A proline near the start of a helix marks this binding site, and the starting minibinder surrounded it with aromatic and aliphatic side chains. Nearby lie several arginines and a stretch of strands that exposes a phenylalanine and leucines. The target is an ATP-dependent protease from Ferrimonas, possibly just one domain of it, and the binder is 81 residues long.

Target sequence: MTEYQALPLFPLPSQVFPGGKMSLRIFEPRYLRMVKESYQSGNGFAICMLDERGNTDANSHILPLATRVEVIDFDQLDDGLLGITVVGLERIEVTNIRTEADGLRIGVVTTLPCWPKCQMRHQQQLVAEQLRRVYQDYQELAQLYPEPQFDDASWVAQRWLEIVPLAGSTKQQLWQFDEPTPTLNLIAEMLQKD

Starting binder: MKTIDELFEEMIKDYPEDVKEFIREQYEIAKKKYEEEGLIFALSEEELEDFVEFLVSADEAVKSGDKELAKKLYKEFFESF

The predicted pose of the binder on its target:
């Protein structure tokens, strides 16, 4: 089912995928407006991936596959300024990007099906085991997920996409598939090369 | 006709000097971020007023040293009608 609406856009070098959580630093007036309006409306906003080859004036630096998120918590960061925690809700496609007077970008969104919950296969278990080890080494990341889903291939793949040093365009290509196997195969290859 | 900088200074003129110093610092950081992206730092009076109100709350949050109070102040800012 495809829904059609406009959302404010937050283009970032870091990414969150459906079911993922991240903390964001909010200090620019345009993003304060975004958070206020998104929180009050309940519609959320989109976290978008960057294309480093793109032009900010033409909005070509913003890649089309994105995550609709909602604010789930507010916090004070180490420097005392505003932090928010968001959770990824939906995979979306963004088109028709415009920049409003205060610099906030708005795009037309189409909701896409999320990757389905599916069992980790035996040959994929290394990928899940290594993600578990990453979370053991980085407690701040682990505490976002009190019930991590290491047996769900889609969950594992998307958590890996949040941390791997792949170009945004590569993540776009992987995320265009309707299931996690191509992503898991790439992650497995990367882990064997370390 | 007042510039955005003149309107900003007028909005904050009656705050204590330490509060104004914090607010000015954050205002300049925000302007620099817009300039780095090639954007004009253009806010309506209402948007600027909201930004100043946020910065006052942030100053209180920083000075309190109390993370639960800071969280409450930020939540109240975003929930205001």
């Amino acid at each position: 089912m495809t829904e059609y609406q406009a959302l404010p856009l937050f283009p970032l070098p870091s990414q969150v995928f459906p079911g993922g959580k991240m903390s964001l630093r909010i200090f620019e007036p345009r993003y304060l407006r975004m958070v206020k309006e998104s929180y009050q409306s309940g519609n959320g906003f989109a976290i978008c991936m960057l294309d480093e080859r793109g032009n900010t004036d033409a909005n070509s630096h913003i890649l089309p596959l994105a995550t609709r998120v909602e604010v789930i918590d507010f916090d004070q960061l180490d420097d005392g300024l505003l932090g928010i925690t968001v959770v990824g809700l939906e995979r979306i496609e963004v088109t028709n990007i415009r920049t409003e007077a205060d610099g906030l970008r708005i795009g037309v969104v189409t909701t896409l099906p999320c990757w389905p919950k599916c069992q980790m296969r035996h040959q994929q278990q290394l990928v899940a085991e290594q993600l578990r080890r990453v979370y053991q080494d980085y407690q701040e990341l682990a505490q976002l997920y009190p019930e991590p889903q290491f047996d769900d291939a889609s969950w594992v793949a998307q958590r890996w996409l949040e941390i791997v040093p792949l170009a945004g365009s590569t993540k776009q290509q992987l995320w265009q598939f309707d299931e996690p196997t191509p992503t898991l195969n790439l992650i497995a290859e990367m882990l064997q090369k370390d | 006709m007042k510039t955005i900088d003149e309107l900003f200074e007028e909005m904050i003129k009656d705050y204590p000097e330490d509060v104004k110093e914090f607010i000015r610092e954050q205002y300049e950081i925000a302007k620099k971020k817009y300039e780095e992206e090639g954007l004009i730092f253009a806010l309506s009076e209402e948007e600027l007023e909201d930004f100043v109100e946020f910065l006052v709350s942030a100053d209180e949050a920083v000075k309190s040293g109390d993370k639960e109070l800071a969280k409450k102040l930020y939540k109240e800012f975003f929930e205001s009608f």

All structures and outcomes here were computed, so statements about binding reflect the predicted quality of the interface and were never tested by experiment. Each design was made from the best design so far and compared with it.

## Design 1: positions 78 and 80

The substitutions p.Phe78Ile and p.Ser80Asp altered the binder's C-terminal end. Phe78, in helix 4, had rested among the target's Leu32, Val35, Lys36, Phe74 and Leu82, while Ser80 only grazed Lys36.

The pair was predicted to destabilize the complex and was dropped. Ile78 lost Leu32 and gained the target's Tyr39, and Asp80 found no lasting partner. A β-branched side chain may fit this helical position poorly, though the aspartate could share the blame.

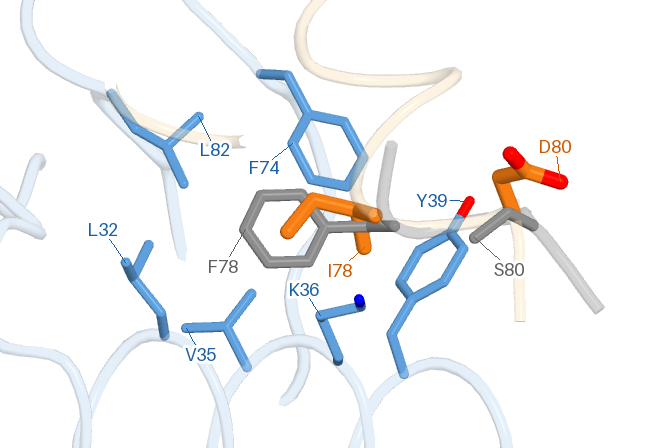
The p.Phe78Ile and p.Ser80Asp substitutions near target Leu32, Lys36, Tyr39 and Phe74, with old side chains in gray, new ones in orange and target residues in blue. These views use one predicted model apiece and draw its polar contacts as dashes; a bond that most other predictions lack is treated as absent in the text.

## Design 2: positions 26 and 47

Next came p.Gln26Leu and p.Glu47Arg. Gln26, in helix 2, had touched the target's Leu81. Glu47, in helix 3, had formed a salt bridge with target Arg33 while sitting near the like-charged Asp102.

This design was expected to be a far weaker binder, and it could not be placed reliably on the target. With no trustworthy contacts to inspect, one plausible explanation is that reversing the charge turned attraction to Arg33 into repulsion.

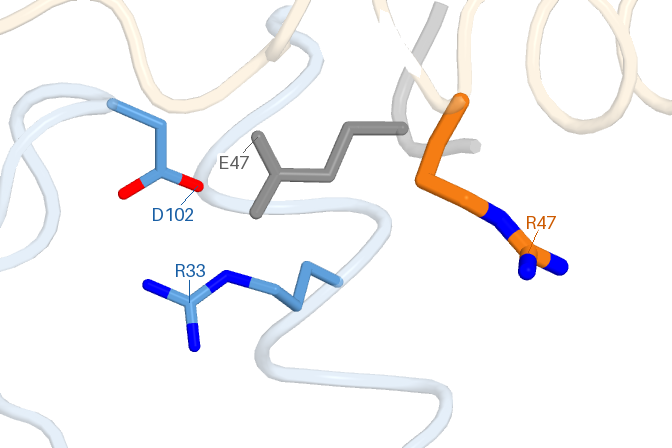
An overlay of p.Glu47Arg beside target Arg33 and Asp102.

## Design 3: positions 37 and 75

Here p.Glu37Leu was combined with p.Lys75Thr. Glu37, in helix 2, had made salt bridges with the target's Arg30 and Arg105 and touched Thr56. Lys75, in helix 4, had lain against target Phe74.

Predicted binding was much weaker, so the starting design stayed in place. Thr75 still reached Phe74, but Leu37 merely brushed the target's Glu28 and Arg30. Removing the carboxylate that balanced those arginines is the likelier cause.

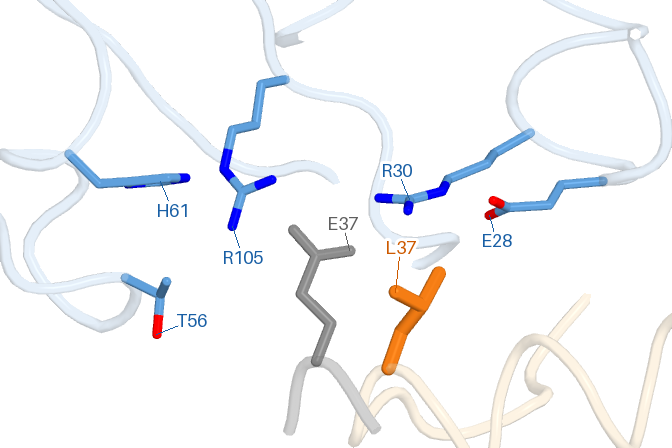
The p.Glu37Leu substitution with target Glu28, Arg30, Thr56 and Arg105.

## Design 4: positions 33 and 78

This design carried p.Lys33Tyr and p.Phe78Leu. The binder's Lys33, in helix 2, had leaned on target Phe27 and Glu28, and Phe78 occupied the largely hydrophobic patch between target Leu32 and Phe74.

Together they were predicted to stabilize the complex, and both were carried forward. Tyr33 kept the lysine's partners, perhaps offering Phe27 a broader surface. Leu78 gave up the target's Leu32 and Leu82 and gained Tyr39. Meanwhile, the binder's Phe77 met Leu32, and Ser80 hydrogen-bonded to target Lys36.

Isoleucine at 78 had also traded Leu32 for Tyr39, so that exchange cannot explain the opposite outcomes. Leucine's greater ease in a helix might, as might the accompanying substitutions.

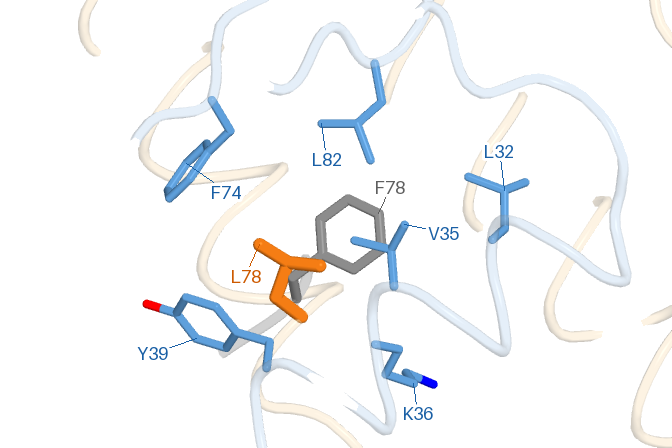
The p.Phe78Leu substitution among target Leu32, Val35, Lys36, Tyr39, Phe74 and Leu82.

## Design 5: positions 54 and 74

The substitutions p.Phe54Val and p.Tyr74Trp changed two aromatic residues. Phe54, in helix 3, had covered the target's Leu32, Leu81 and Leu82. The binder's Tyr74, in helix 4, had spanned target Phe74, Asp75, Gln76, Leu81 and Leu82 and hydrogen-bonded to the backbone of Gly80.

The variant was predicted to bind more weakly and was set aside. Val54 scarcely reached Leu32, while Trp74 kept most of the tyrosine's neighbors and added Leu32 but lost the bond to Gly80. Either thinner coverage of the leucines or the missing hydrogen bond could account for the decline.

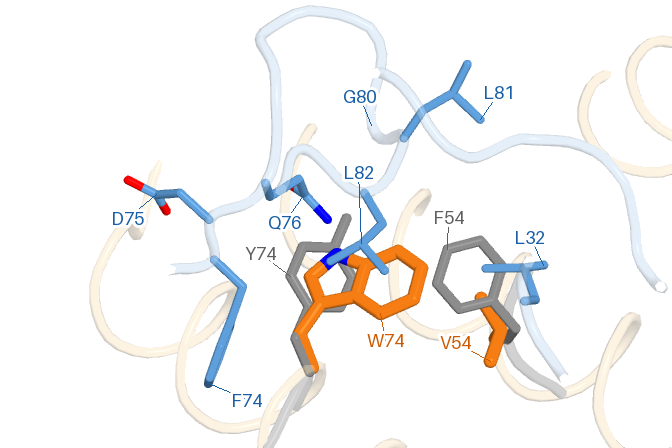
The p.Tyr74Trp and p.Phe54Val substitutions near target Leu32, Phe74, Gly80, Leu81 and Leu82.

## Design 6: positions 39 and 62

The next pair was p.Leu39Glu and p.Val62Leu. The binder's Leu39, in a loop, had made only glancing contact with target Arg30, Gly103 and Arg105. Val62, in helix 3, had touched target Gly80.

The result was expected to be a stronger binder and became the best design so far. Glu39 formed salt bridges with both arginines, although Glu37 gave up its bridge to Arg105. Leu62 stayed against Gly80, and its backbone hydrogen-bonded to target Gln76. An acid seems a natural match for this positive patch, but the two contributions were not separated.

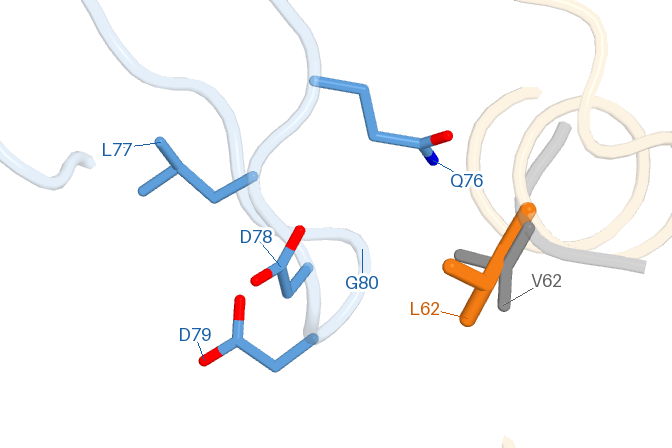
The p.Val62Leu substitution beside target Gln76, Asp79 and Gly80.

## Design 7: positions 51 and 61

Both p.Phe51Tyr and p.Ala61Gly fell in helix 3. Phe51 had sat against the target's Pro29 and Leu32, whereas Ala61 was by now only just touching target Gln76.

This design was predicted to bind more tightly, and both substitutions were kept. Tyr51 and Gly61 had the same partners as before, so their own contacts do not explain the gain. Elsewhere, the binder's Ala30 met Pro29, while Tyr34 regained a hydrogen bond to the backbone of target Arg30 and Glu39 settled against that arginine. The binder may have seated itself a little differently.

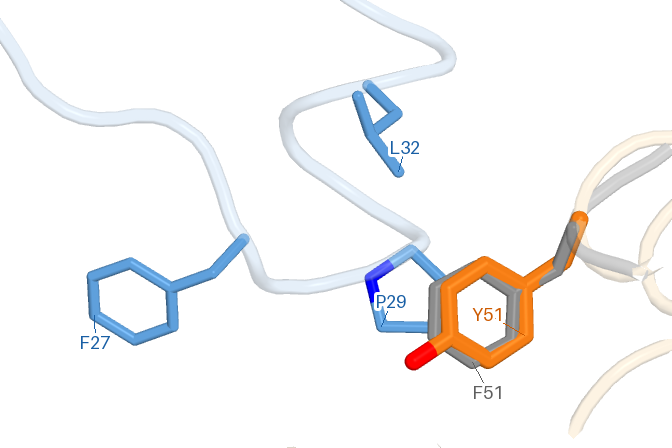
The p.Phe51Tyr substitution with target Phe27, Pro29 and Leu32.

## Design 8: positions 50 and 74

Here the substitutions were p.Asp50Phe and p.Tyr74Leu. Asp50, in helix 3, had formed a salt bridge with target Lys36. Tyr74 still lay across the target's strands, now hydrogen-bonding to Gln76 as well as the Gly80 backbone.

A large destabilization of the complex was predicted, and neither was retained. The binder shifted, with Phe50 against the target's Leu32 and Lys36, and Leu74 against Val71, Asp73 and Phe74. Contacts with target Glu28, Pro29 and Arg30 were also lost. Leucine lacks tyrosine's reach and hydroxyl, which may have loosened an anchor.

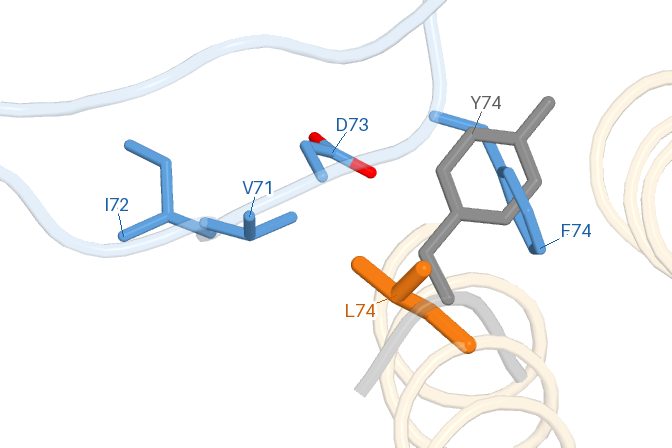
An overlay of p.Tyr74Leu near target Val71, Ile72, Asp73 and Phe74.

## Design 9: positions 74 and 77

Helix 4 received p.Tyr74Arg and p.Phe77Leu. Tyr74 had supplied its ring contacts and hydrogen bonds around target Gln76 and Gly80, and Phe77 had rested against target Lys36.

The design was predicted to bind far more weakly, with no dependable placement on the target. Arginine is long and can donate hydrogen bonds, but its flexible, charged side chain is probably a poor substitute for a ring beside the target's leucines.

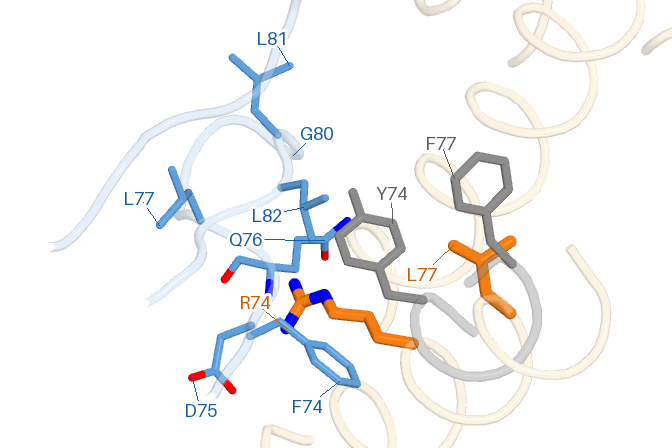
An overlay of p.Tyr74Arg and p.Phe77Leu with target Phe74, Gln76, Gly80, Leu81 and Leu82.

## Design 10: positions 74 and 81

This time p.Tyr74Leu came with p.Phe81Arg. Tyr74 had reached from the target's Phe74 to Leu82, while the terminal Phe81 had only skimmed target Lys36 and Gln40.

The pair was expected to make a much weaker binder and was discarded. Arg81 hydrogen-bonded to Gln40, but Leu74 touched only target Asp73 and Phe74. The binder shifted and shed contacts around Pro29, as in design 8. Seeing this with a different companion points to the loss of tyrosine as the common cause.

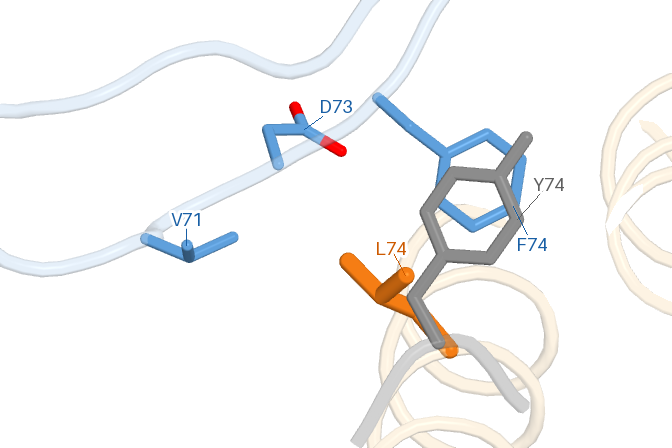
An overlay of p.Tyr74Leu beside target Val71, Asp73 and Phe74.

## Design 11: positions 21 and 42

The next substitutions were p.Glu21Lys and p.Ala42Ser. Glu21, in helix 2, had no persistent contact with the target, and Ala42, in a loop, lightly brushed target Ala101 and Asp102.

Predicted binding was essentially unchanged, and the best design so far stood. Lys21 remained clear of the target and Ser42 kept the same faint contacts, suggesting that neither position contributes much.

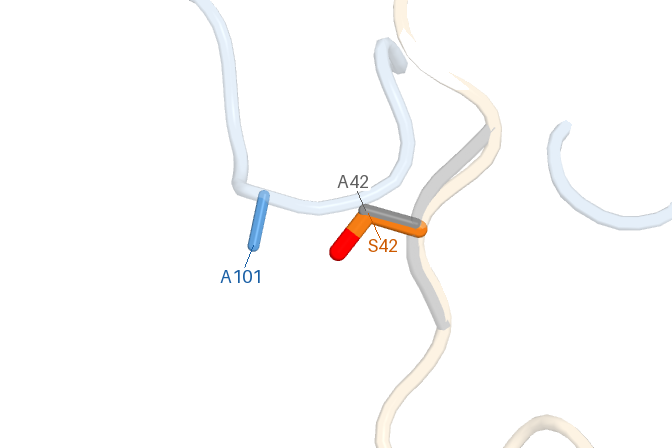
The p.Ala42Ser substitution next to target Ala101.

## Design 12: positions 57 and 61

In helix 3, p.Ser57Gly was paired with p.Gly61Arg. Both old residues had sat at the very edge of contact with target Gln76.

These were predicted to destabilize the complex greatly and were not kept. Gly57 had no stable partner, and Arg61 still only grazed Gln76, so local contacts explain little. The contacts with target Pro29 and Arg30 gained in design 7 disappeared. Glycine at 57 may have loosened the helix, or a bulky residue at 61 may have disturbed its seating.

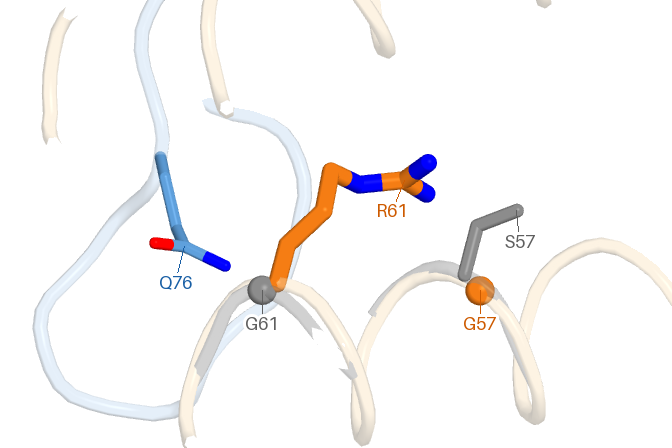
The p.Gly61Arg and p.Ser57Gly substitutions near target Gln76.

## Design 13: positions 71 and 74

This design introduced p.Lys71Ile and p.Tyr74Ile in helix 4. Lys71 had formed salt bridges with the target's Asp73 and Asp75 and touched Phe74. Tyr74 had hydrogen-bonded to neighboring Gln76 and Gly80.

A far weaker binder was expected, and no reliable bound arrangement emerged. Isoleucine can make neither salt bridges nor side-chain hydrogen bonds, so the pair probably removed much of this helix's hold on the strands.

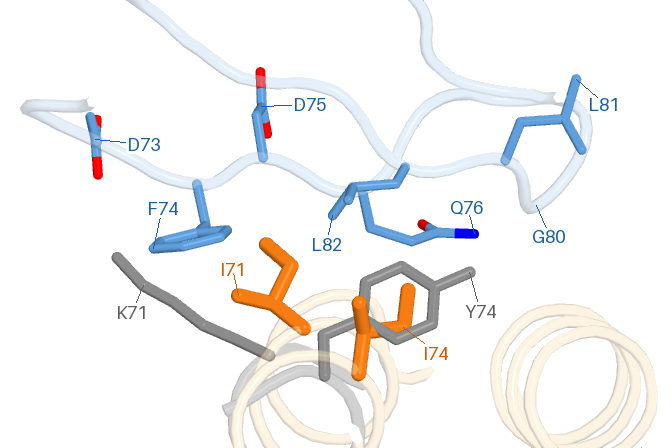
An overlay of p.Tyr74Ile and p.Lys71Ile with target Asp73, Phe74, Asp75, Gln76 and Gly80.

## Design 14: positions 51 and 74

Here p.Tyr51Ile accompanied p.Tyr74Leu. Tyr51 had covered the target's Pro29 and Leu32, and Tyr74 had lain over the strands around Gln76.

The variant was predicted to bind much more weakly and was dropped. The binder shifted, bringing Ile51 to target Phe27 and Leu74 to target Val71, Asp73 and Phe74, while Tyr33 lost its partners. Every design with Leu74 had moved, so this result says little about isoleucine at 51.

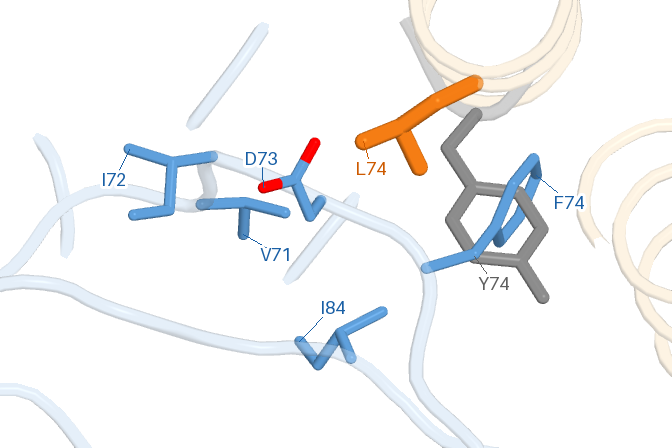
An overlay of p.Tyr74Leu near target Val71, Asp73, Phe74 and Ile84.

## Design 15: positions 43 and 50

The substitutions here were p.Leu43Ile and p.Asp50Ser. Leu43, in a loop, had touched target Pro29, and Asp50 had paired with target Lys36.

The predicted stability of the complex stayed about the same, so neither was adopted. Ile43 kept Pro29 and added target Asp102, while Ser50 only brushed Lys36. That salt bridge appears dispensable, unless the isoleucine compensated for it.

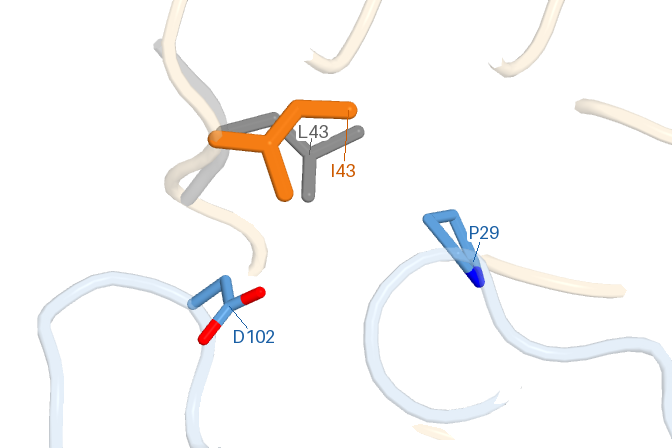
The p.Leu43Ile substitution beside target Pro29 and Asp102.

## What this target wants from a binder

Design 7 was the best overall, combining p.Lys33Tyr, p.Leu39Glu, p.Phe51Tyr, p.Ala61Gly, p.Val62Leu and p.Phe78Leu. It was predicted to bind far more tightly than the starting design, with a confidently modelled interface.

Final binder: MKTIDELFEEMIKDYPEDVKEFIREQYEIAKKYYEEEGEIFALSEEELEDYVEFLVSADEGLKSGDKELAKKLYKEFLESF

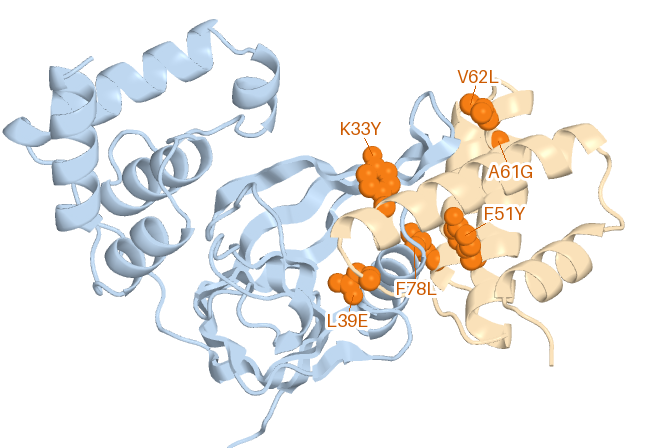
The final complex, with the target in pale blue, the binder in pale orange and side chains that differ from the start as orange spheres.

The predictions favor tyrosine at binder position 74, where its ring covers the target's strands and it hydrogen-bonds to Gln76 and Gly80. Every design that replaced it fared worse, although each carried another substitution too. They also favor nonpolar cover from the target's Phe27 and Pro29 to Leu32, Val35 and Leu82, supplied by the binder's Tyr33, Tyr34, Phe41, Leu43, Tyr51, Phe54 and Leu78.

Around that surface, the favored charges complement the target's. Glutamates at binder positions 37, 39 and 47 face target Arg30, Arg105 and Arg33, and the binder's Lys71 faces Asp73 and Asp75. Binder positions 21, 42, 43 and 50 tolerated some change. With the caution that substitutions came in pairs, the predictions argue against replacing Tyr74, shrinking Phe54, removing or reversing the charges at 37, 47 and 71, and combining glycine at 57 with a bulky residue at 61.